# Design review: an antibody Fv against a clostridial CarD-like protein

The target is a CarD-like/TRCF RNAP-interacting domain-containing protein from Clostridia: MLMFQAGQKIVYPLHGAGYIEDIEGTENGEYYIIRIPSGNVRIRIPKAGAEKSGIRFPEEKVAVEETIVRVGKSKPVLTDNWNLRQKENLGRLKTGKLEQAAEVIKLLYEQEKKKKLSSVECRLLGMARQIVLSEIISVYEINNEKAEELLANWLES

The starting antibody Fv is: VH: QVQLVQSGAEVKKPGASVKVSCKGSGYKLTSEFIHWVRQAPGQRLEWIGEIYLLYGIPRYNQKFKGRVTLTVDISASTAYMELSSLRSEDTAVYYCARWDFDENVLDIWGQGTLVTVSS VL: DVVMTQSPLSLPVTPGEPASISCRSSQSVDHDNERSLLNWYLQKPGQSPQLLIYGVSNRASGVPDRFSGSGSGTDFTLKISRVEAEDVGVYYCMQETYPPPTFGQGTKVEIK

This is the structural model for those sequences.
């Protein structure tokens, strides 16, 4: 059973990095109060349901770099059907996993080398970048400009 | 019933700024894009930009970059469009619209906000 | 930017008759030879735009089957098989294949 403490950094699927702001006790059990700093979002969920929501700990610094570098070296096989490919990319983002979001970035960067991205693809790329950058910022405690430099360098290596 | 409700009409002088609000009703504004589109009298619809609600990260039509700012207040379920250095040609109805991930389309539109710029 | 050109700009029709609206883009709006993100909207008098057709030929929820879309590349068509009084308004095509999204100038459909 996954257990979080107040103040602990977490990653929430599609929302990205945040933290446990408080734990509320009620007659019906305890609730996590989650803060997502970007947009100042507060989410209240039952402690008993937290694992099903896909909440996780952030990766360790070494694991973040290793994961993104590994994705940067990968040579993924692209699904031919454009609509299915975009649904697969959205599905990757919904997993809440760092490697999956980084793969979306890699795939769309490779497609951009061949052909100008569509509006839908630009949106997916933006989402994927925000998810990955938020975790880098949270884990390394750096600003957005430095996080973007790290991401670019790791994906190119 | 899902709706986007916009702020009321505005009259401004050239050089001023205007801020239009777009509030979600009947659903939670999370993990979605809000787009802004305008329609000047006798002109076609024109895309201004979009904002991803969760992180408040905008993308702009280059035509408007430097004059438009898109923001969001998630706790109020409200998106904002601010246009600065107004000119008479900015007179238009300004719409917000929700981008639907399932269909890849703008499916829900606000009622529109008339902004009039006159000296 | 991709320029969208509609014709005709004004289309008076008799109720019960067919109508056809053309939309032409300044460059191909196909992507990877799969699907154009070409949409059609109807703006009824005094209302905001409402979605009719997305992805060239897919009807939005609640849209009657008298509306159909077709086309590829640079040439697209919206057809209304039998125009009804409720169909009056301005019809816009929109491409979203390449940023920025762009709209046609509109076609005003009105009953004679």

The site is largely helical. Target Val120, Arg123 and Met127 face the heavy chain, which also reaches target His15, while the light chain meets target Trp82 and the stretch from Lys115 to Ser119. Numbering is sequential along each chain. All structures and effects described here come from computational prediction, not measurement.

## 1. Heavy-chain Tyr52 and light-chain Glu34

Heavy-chain tyrosine 52 to tryptophan in CDR-H2, with light-chain glutamate 34 to aspartate in CDR-L1, weakens predicted binding. The tyrosine rests on target Met127, and the glutamate on target Asn81 and Trp82. The variant cannot be placed reliably, and neither substitution can be blamed alone.

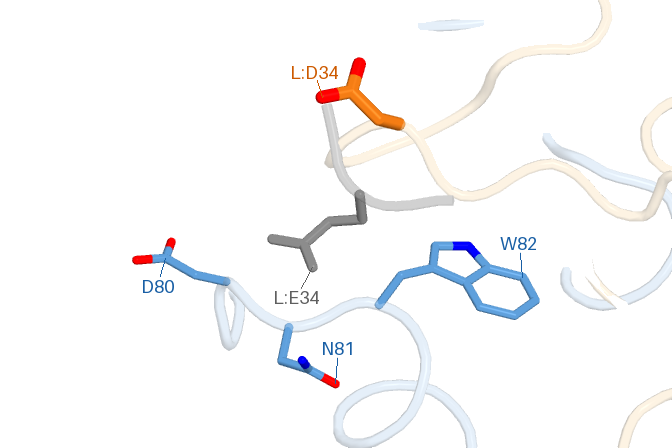
Light-chain glutamate 34 to aspartate, old side chain gray and new orange, with target Asp80, Asn81 and Trp82 in blue. These views use one predicted model apiece and draw its polar contacts as dashes; only those that persist from model to model count as bonds in the text.

## 2. Heavy-chain Phe33

If heavy-chain phenylalanine 33 to proline is introduced in CDR-H1, the Fv is predicted to be a looser partner. The phenylalanine lies against target Arg123 and Met127. Proline removes the aromatic ring and constrains the backbone; either could matter, but the variant's pose is uncertain.

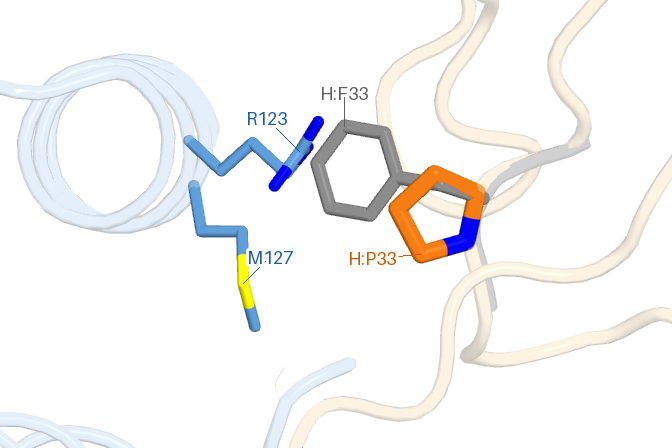
Heavy-chain phenylalanine 33 to proline, overlaid on the earlier design's pose, with target Arg123 and Met127.

## 3. Heavy-chain Phe33

With heavy-chain phenylalanine 33 to methionine, the complex is expected to form less readily. Methionine keeps target Arg123 but loses Met127, and heavy-chain Trp99 loses its packing against that arginine. A flat ring probably spans this patch better than a flexible chain.

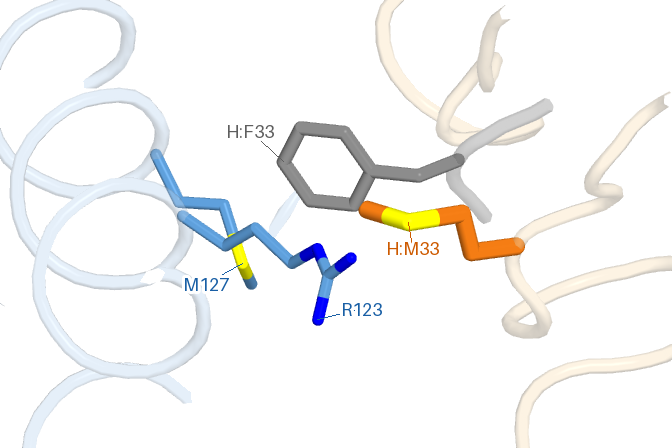
Heavy-chain phenylalanine 33 to methionine beside target Arg123 and Met127.

## 4. Heavy-chain Trp99 and light-chain Asp32

Heavy-chain tryptophan 99 to glutamine in CDR-H3, with light-chain aspartate 32 to glutamine in CDR-L1, greatly weakens predicted binding. The tryptophan covers target Val120 and Arg123; the aspartate forms salt bridges with target Arg85 and Lys115. No dependable pose emerges, so the cost may reflect lost packing, lost charge or both.

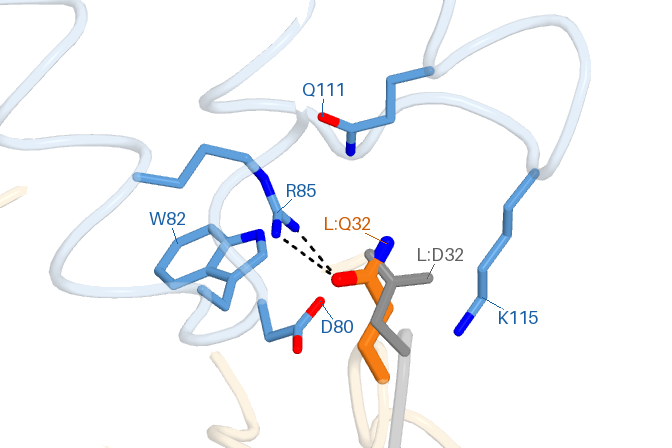
Light-chain aspartate 32 to glutamine near target Trp82, Arg85 and Lys115.

## 5. Heavy-chain Ser31 and Phe33

If CDR-H1 receives heavy-chain serine 31 to threonine and phenylalanine 33 to glutamate, a looser complex is predicted. The serine only grazes target Leu14 and His15. Replacing the ring beside target Met127 with a charge may be costly despite nearby Arg123, but the pose is unreliable and the substitutions are not tested separately.

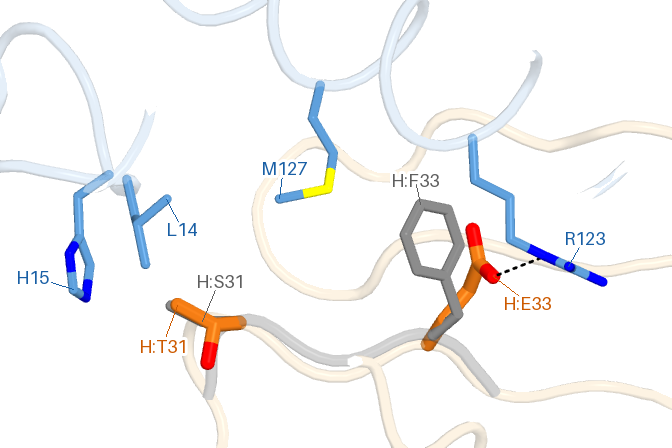
Heavy-chain serine 31 to threonine and phenylalanine 33 to glutamate, with target Leu14, His15, Arg123 and Met127.

## 6. Light-chain Pro99

With light-chain proline 99 to leucine in CDR-L3, the complex is expected to form far more readily. Proline touches target Lys116 and Ser119, whereas leucine touches Ser119 and Cys122. Heavy-chain Arg59 gains packing and a hydrogen bond to that cysteine's backbone, although light-chain Glu96 loses its salt bridge to target Arg123. Leucine's longer nonpolar reach may seat the Fv better on this helix. This variant becomes the working design.

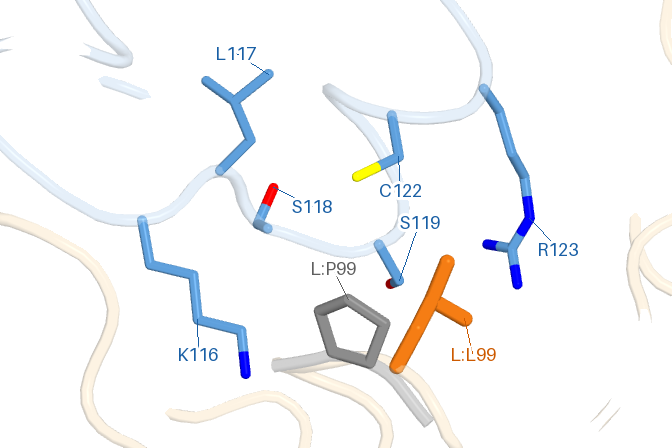
Light-chain proline 99 to leucine near target Lys116, Ser119 and Cys122.

## 7. Light-chain Glu34

Light-chain glutamate 34 to valine in CDR-L1 weakens predicted binding. In the working design, the glutamate hydrogen-bonds to target Asn81 and Asn83 and leans on Trp82. Valine's short nonpolar side chain only brushes them and cannot supply those bonds, which likely explains the loss.

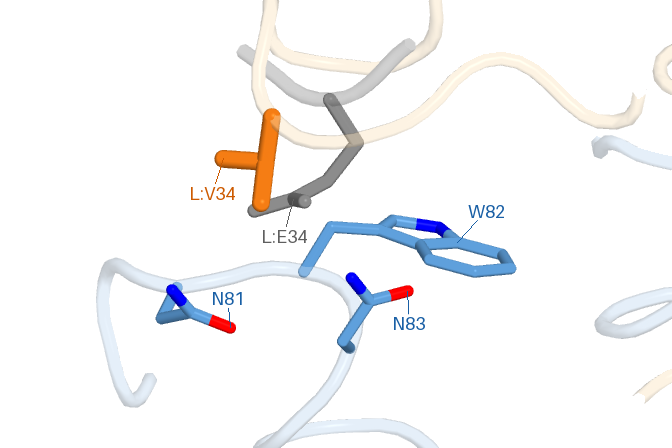
Light-chain glutamate 34 to valine beside target Asn81, Trp82 and Asn83.

## 8. Heavy-chain Asn104 and light-chain Arg35

If heavy-chain asparagine 104 to phenylalanine and light-chain arginine 35 to tyrosine are introduced, the Fv is predicted to be a tighter partner. In CDR-H3, asparagine hardly reaches target Val120, while phenylalanine sits against Trp82, Lys87 and Val120. In CDR-L1, arginine has no consistent contact, while tyrosine meets target Trp82. The rings plausibly help bury that tryptophan, though their separate shares are unknown. Both enter the working design.

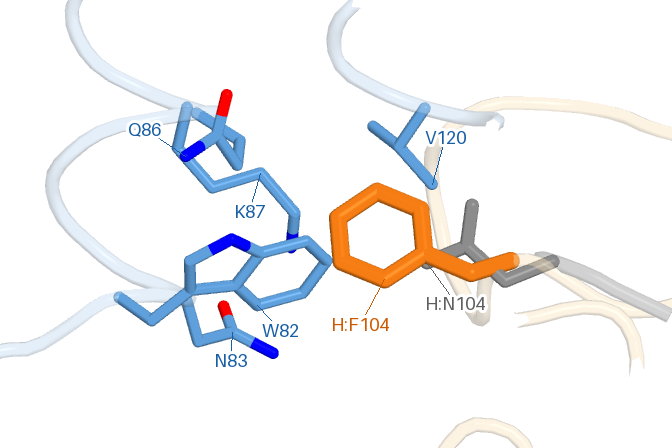
Heavy-chain asparagine 104 to phenylalanine near target Trp82, Lys87 and Val120.

## 9. Heavy-chain Trp99 and Phe104

With heavy-chain tryptophan 99 to tyrosine and phenylalanine 104 to arginine, the complex is expected to form less readily. Tyrosine adds a hydrogen bond to target Arg123 but loses Val120. The new arginine keeps target Trp82 and Val120, trading Lys87 for a hydrogen bond to Asn83. Heavy-chain Phe33 and Phe101 both lose target Met127, suggesting that the polar gains do not repay the lost packing.

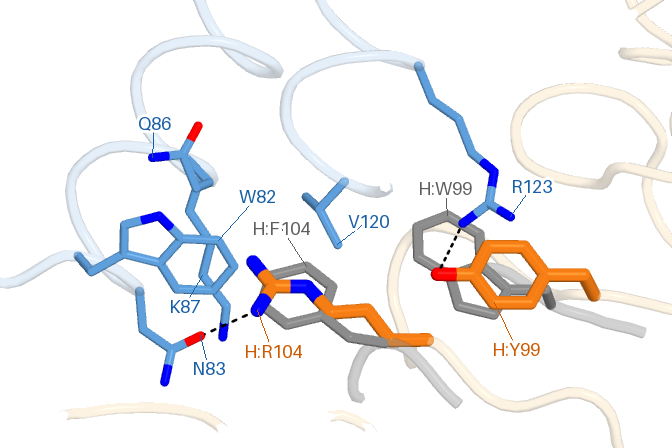
Heavy-chain tryptophan 99 to tyrosine and phenylalanine 104 to arginine, with target Trp82, Asn83, Val120 and Arg123.

## 10. Heavy-chain Tyr52

Heavy-chain tyrosine 52 to methionine in CDR-H2 weakens predicted binding. Methionine retains target Met127 and adds Gly126, while heavy-chain Tyr55 leaves target Met127 and gains other contacts. These exchanges do not clearly explain the result.

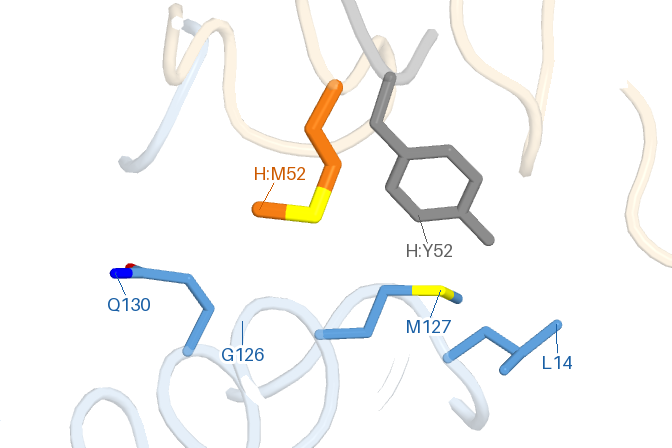
Heavy-chain tyrosine 52 to methionine beside target Gly126 and Met127.

## 11. Light-chain Glu34

If light-chain glutamate 34 to glycine is introduced, predicted binding stays about the same. The glutamate now only skims target Asp80, Asn81 and Trp82, and glycine makes no lasting contact. The hydrogen bonds at stake in trial 7 are already absent, probably leaving little to lose. The working design keeps glutamate.

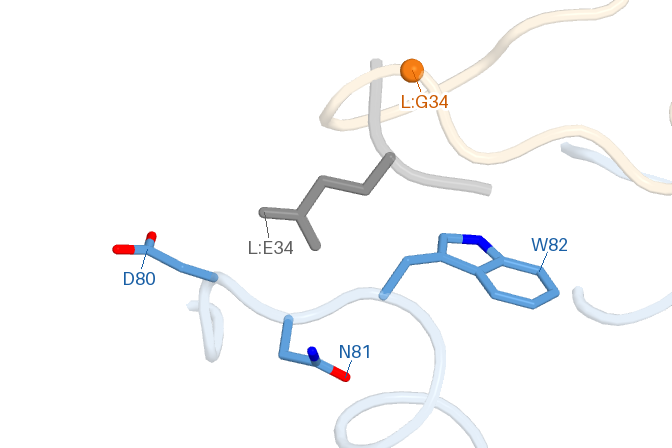
Light-chain glutamate 34 to glycine near target Asp80, Asn81 and Trp82.

## 12. Light-chain His31

With light-chain histidine 31 to glutamine in CDR-L1, the complex is expected to form about as readily. Histidine hydrogen-bonds to target Trp82, Glu121 and the backbone of Lys116 and Ser118. Glutamine simply rests against target Trp82 and Ser118, so those bonds may bring little net benefit. Histidine stays.

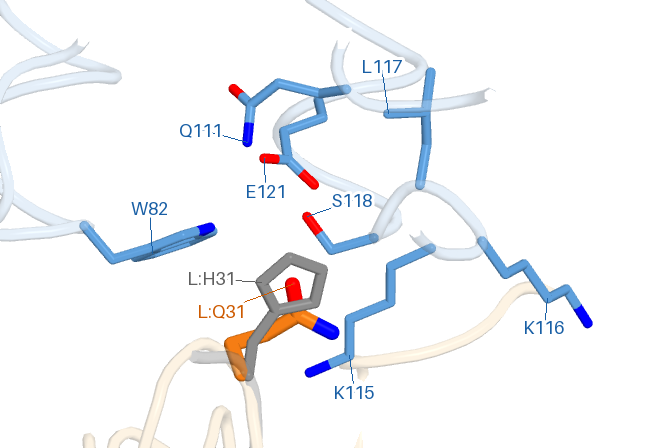
Light-chain histidine 31 to glutamine among target Trp82, Lys116, Ser118 and Glu121.

## 13. Heavy-chain Leu54

Heavy-chain leucine 54 to alanine in CDR-H2 strengthens predicted binding. Leucine contacts target Leu14 and His15. Alanine still touches that histidine and adds a hydrogen bond to it from its own backbone. Heavy-chain Thr30 and Ile57 pick up target Leu14 and Ser38, respectively. The smaller side chain may let the loop settle closer, and it joins the working design.

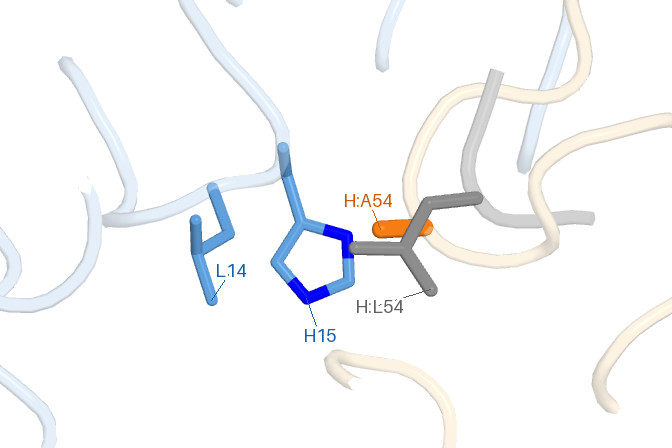
Heavy-chain leucine 54 to alanine beside target Leu14 and His15.

## 14. Heavy-chain Leu29 and Gly56

If heavy-chain leucine 29 to valine in CDR-H1 and glycine 56 to aspartate in CDR-H2 are introduced, the Fv is predicted to be a looser partner. Valine loses leucine's contact with target His15. Aspartate, like glycine, only grazes target Gly39, but heavy-chain Tyr55 loses its backbone hydrogen bond to that residue. Shorter reach or altered loop geometry could be responsible.

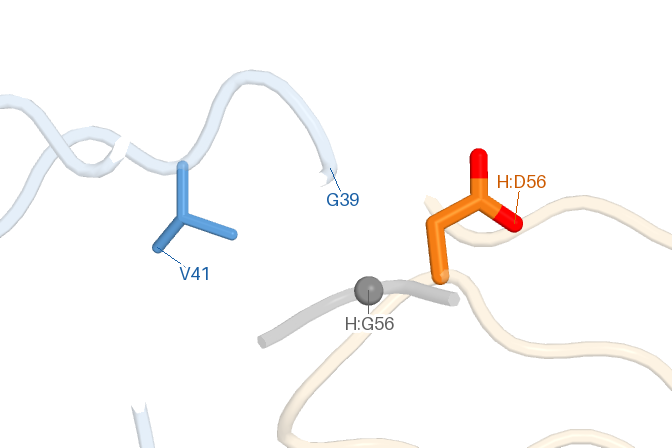
Heavy-chain glycine 56 to aspartate near target Gly39 and Val41.

## 15. Heavy-chain Ile57 and light-chain Glu96

With heavy-chain isoleucine 57 to lysine and light-chain glutamate 96 to aspartate, the complex is expected to form about as readily. In CDR-H2, lysine gives up isoleucine's packing against target Ser38, Gly39 and Gln130. In CDR-L3, aspartate keeps the backbone hydrogen bond to target Ser119, adding a side-chain bond to it and a salt bridge to target Arg123. Gain and loss may cancel, and neither substitution is kept.

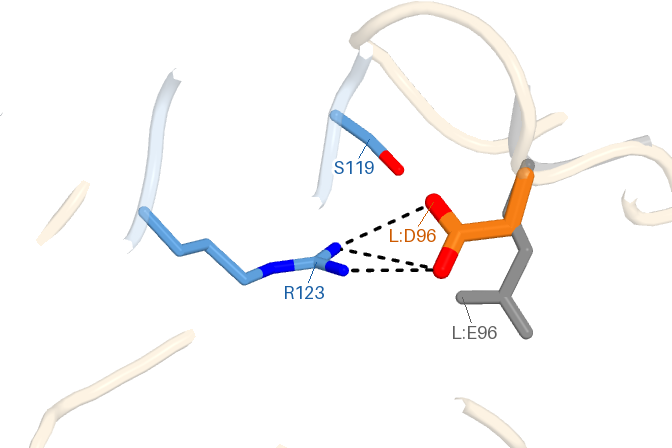
Light-chain glutamate 96 to aspartate beside target Ser119 and Arg123.

## The resulting design

The best design combines light-chain proline 99 to leucine and arginine 35 to tyrosine with heavy-chain asparagine 104 to phenylalanine and leucine 54 to alanine. Its predicted binding is far better than the starting Fv's, and its interface is confidently modelled.

Its sequence is: VH: QVQLVQSGAEVKKPGASVKVSCKGSGYKLTSEFIHWVRQAPGQRLEWIGEIYLAYGIPRYNQKFKGRVTLTVDISASTAYMELSSLRSEDTAVYYCARWDFDEFVLDIWGQGTLVTVSS VL: DVVMTQSPLSLPVTPGEPASISCRSSQSVDHDNEYSLLNWYLQKPGQSPQLLIYGVSNRASGVPDRFSGSGSGTDFTLKISRVEAEDVGVYYCMQETYLPPTFGQGTKVEIK

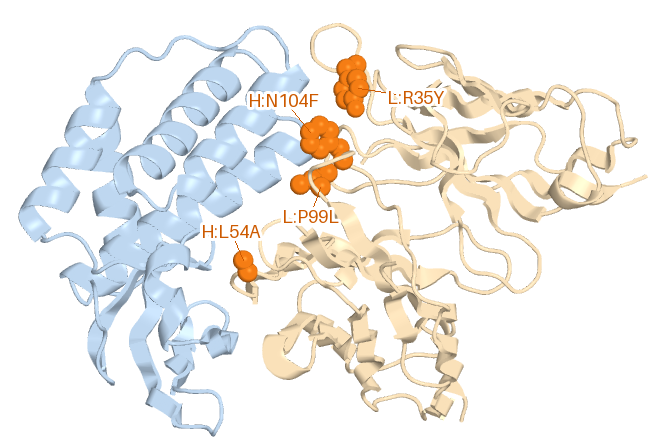
The final complex, target pale blue and binder pale orange, with side chains that differ from the start as orange spheres.

## What this target wants

The predictions favor aromatic cover over target Val120, Arg123 and Met127, supplied by heavy-chain Phe33, Tyr52, Trp99 and Phe101. They favor leucine at light-chain 99, against target Ser119 and Cys122, which gives the largest gain. Around target Trp82 they favor rings at heavy-chain 104 and light-chain 35, introduced as a pair, and beside target His15 a small residue at heavy-chain 54.

Heavy-chain Glu50 and light-chain Asp32 provide acidic partners for target Arg123 and Arg85, though neither is tested alone. Light-chain 31 tolerates glutamine, and light-chain 34 appears to need its glutamate only while it hydrogen-bonds to the target.

The predictions argue against replacing the central rings with flexible or polar side chains, or proline at heavy-chain 33, and against shortening heavy-chain Leu29 while placing aspartate at heavy-chain 56. Added hydrogen bonds or salt bridges bring no predicted gain in the variants that give up hydrophobic packing overall.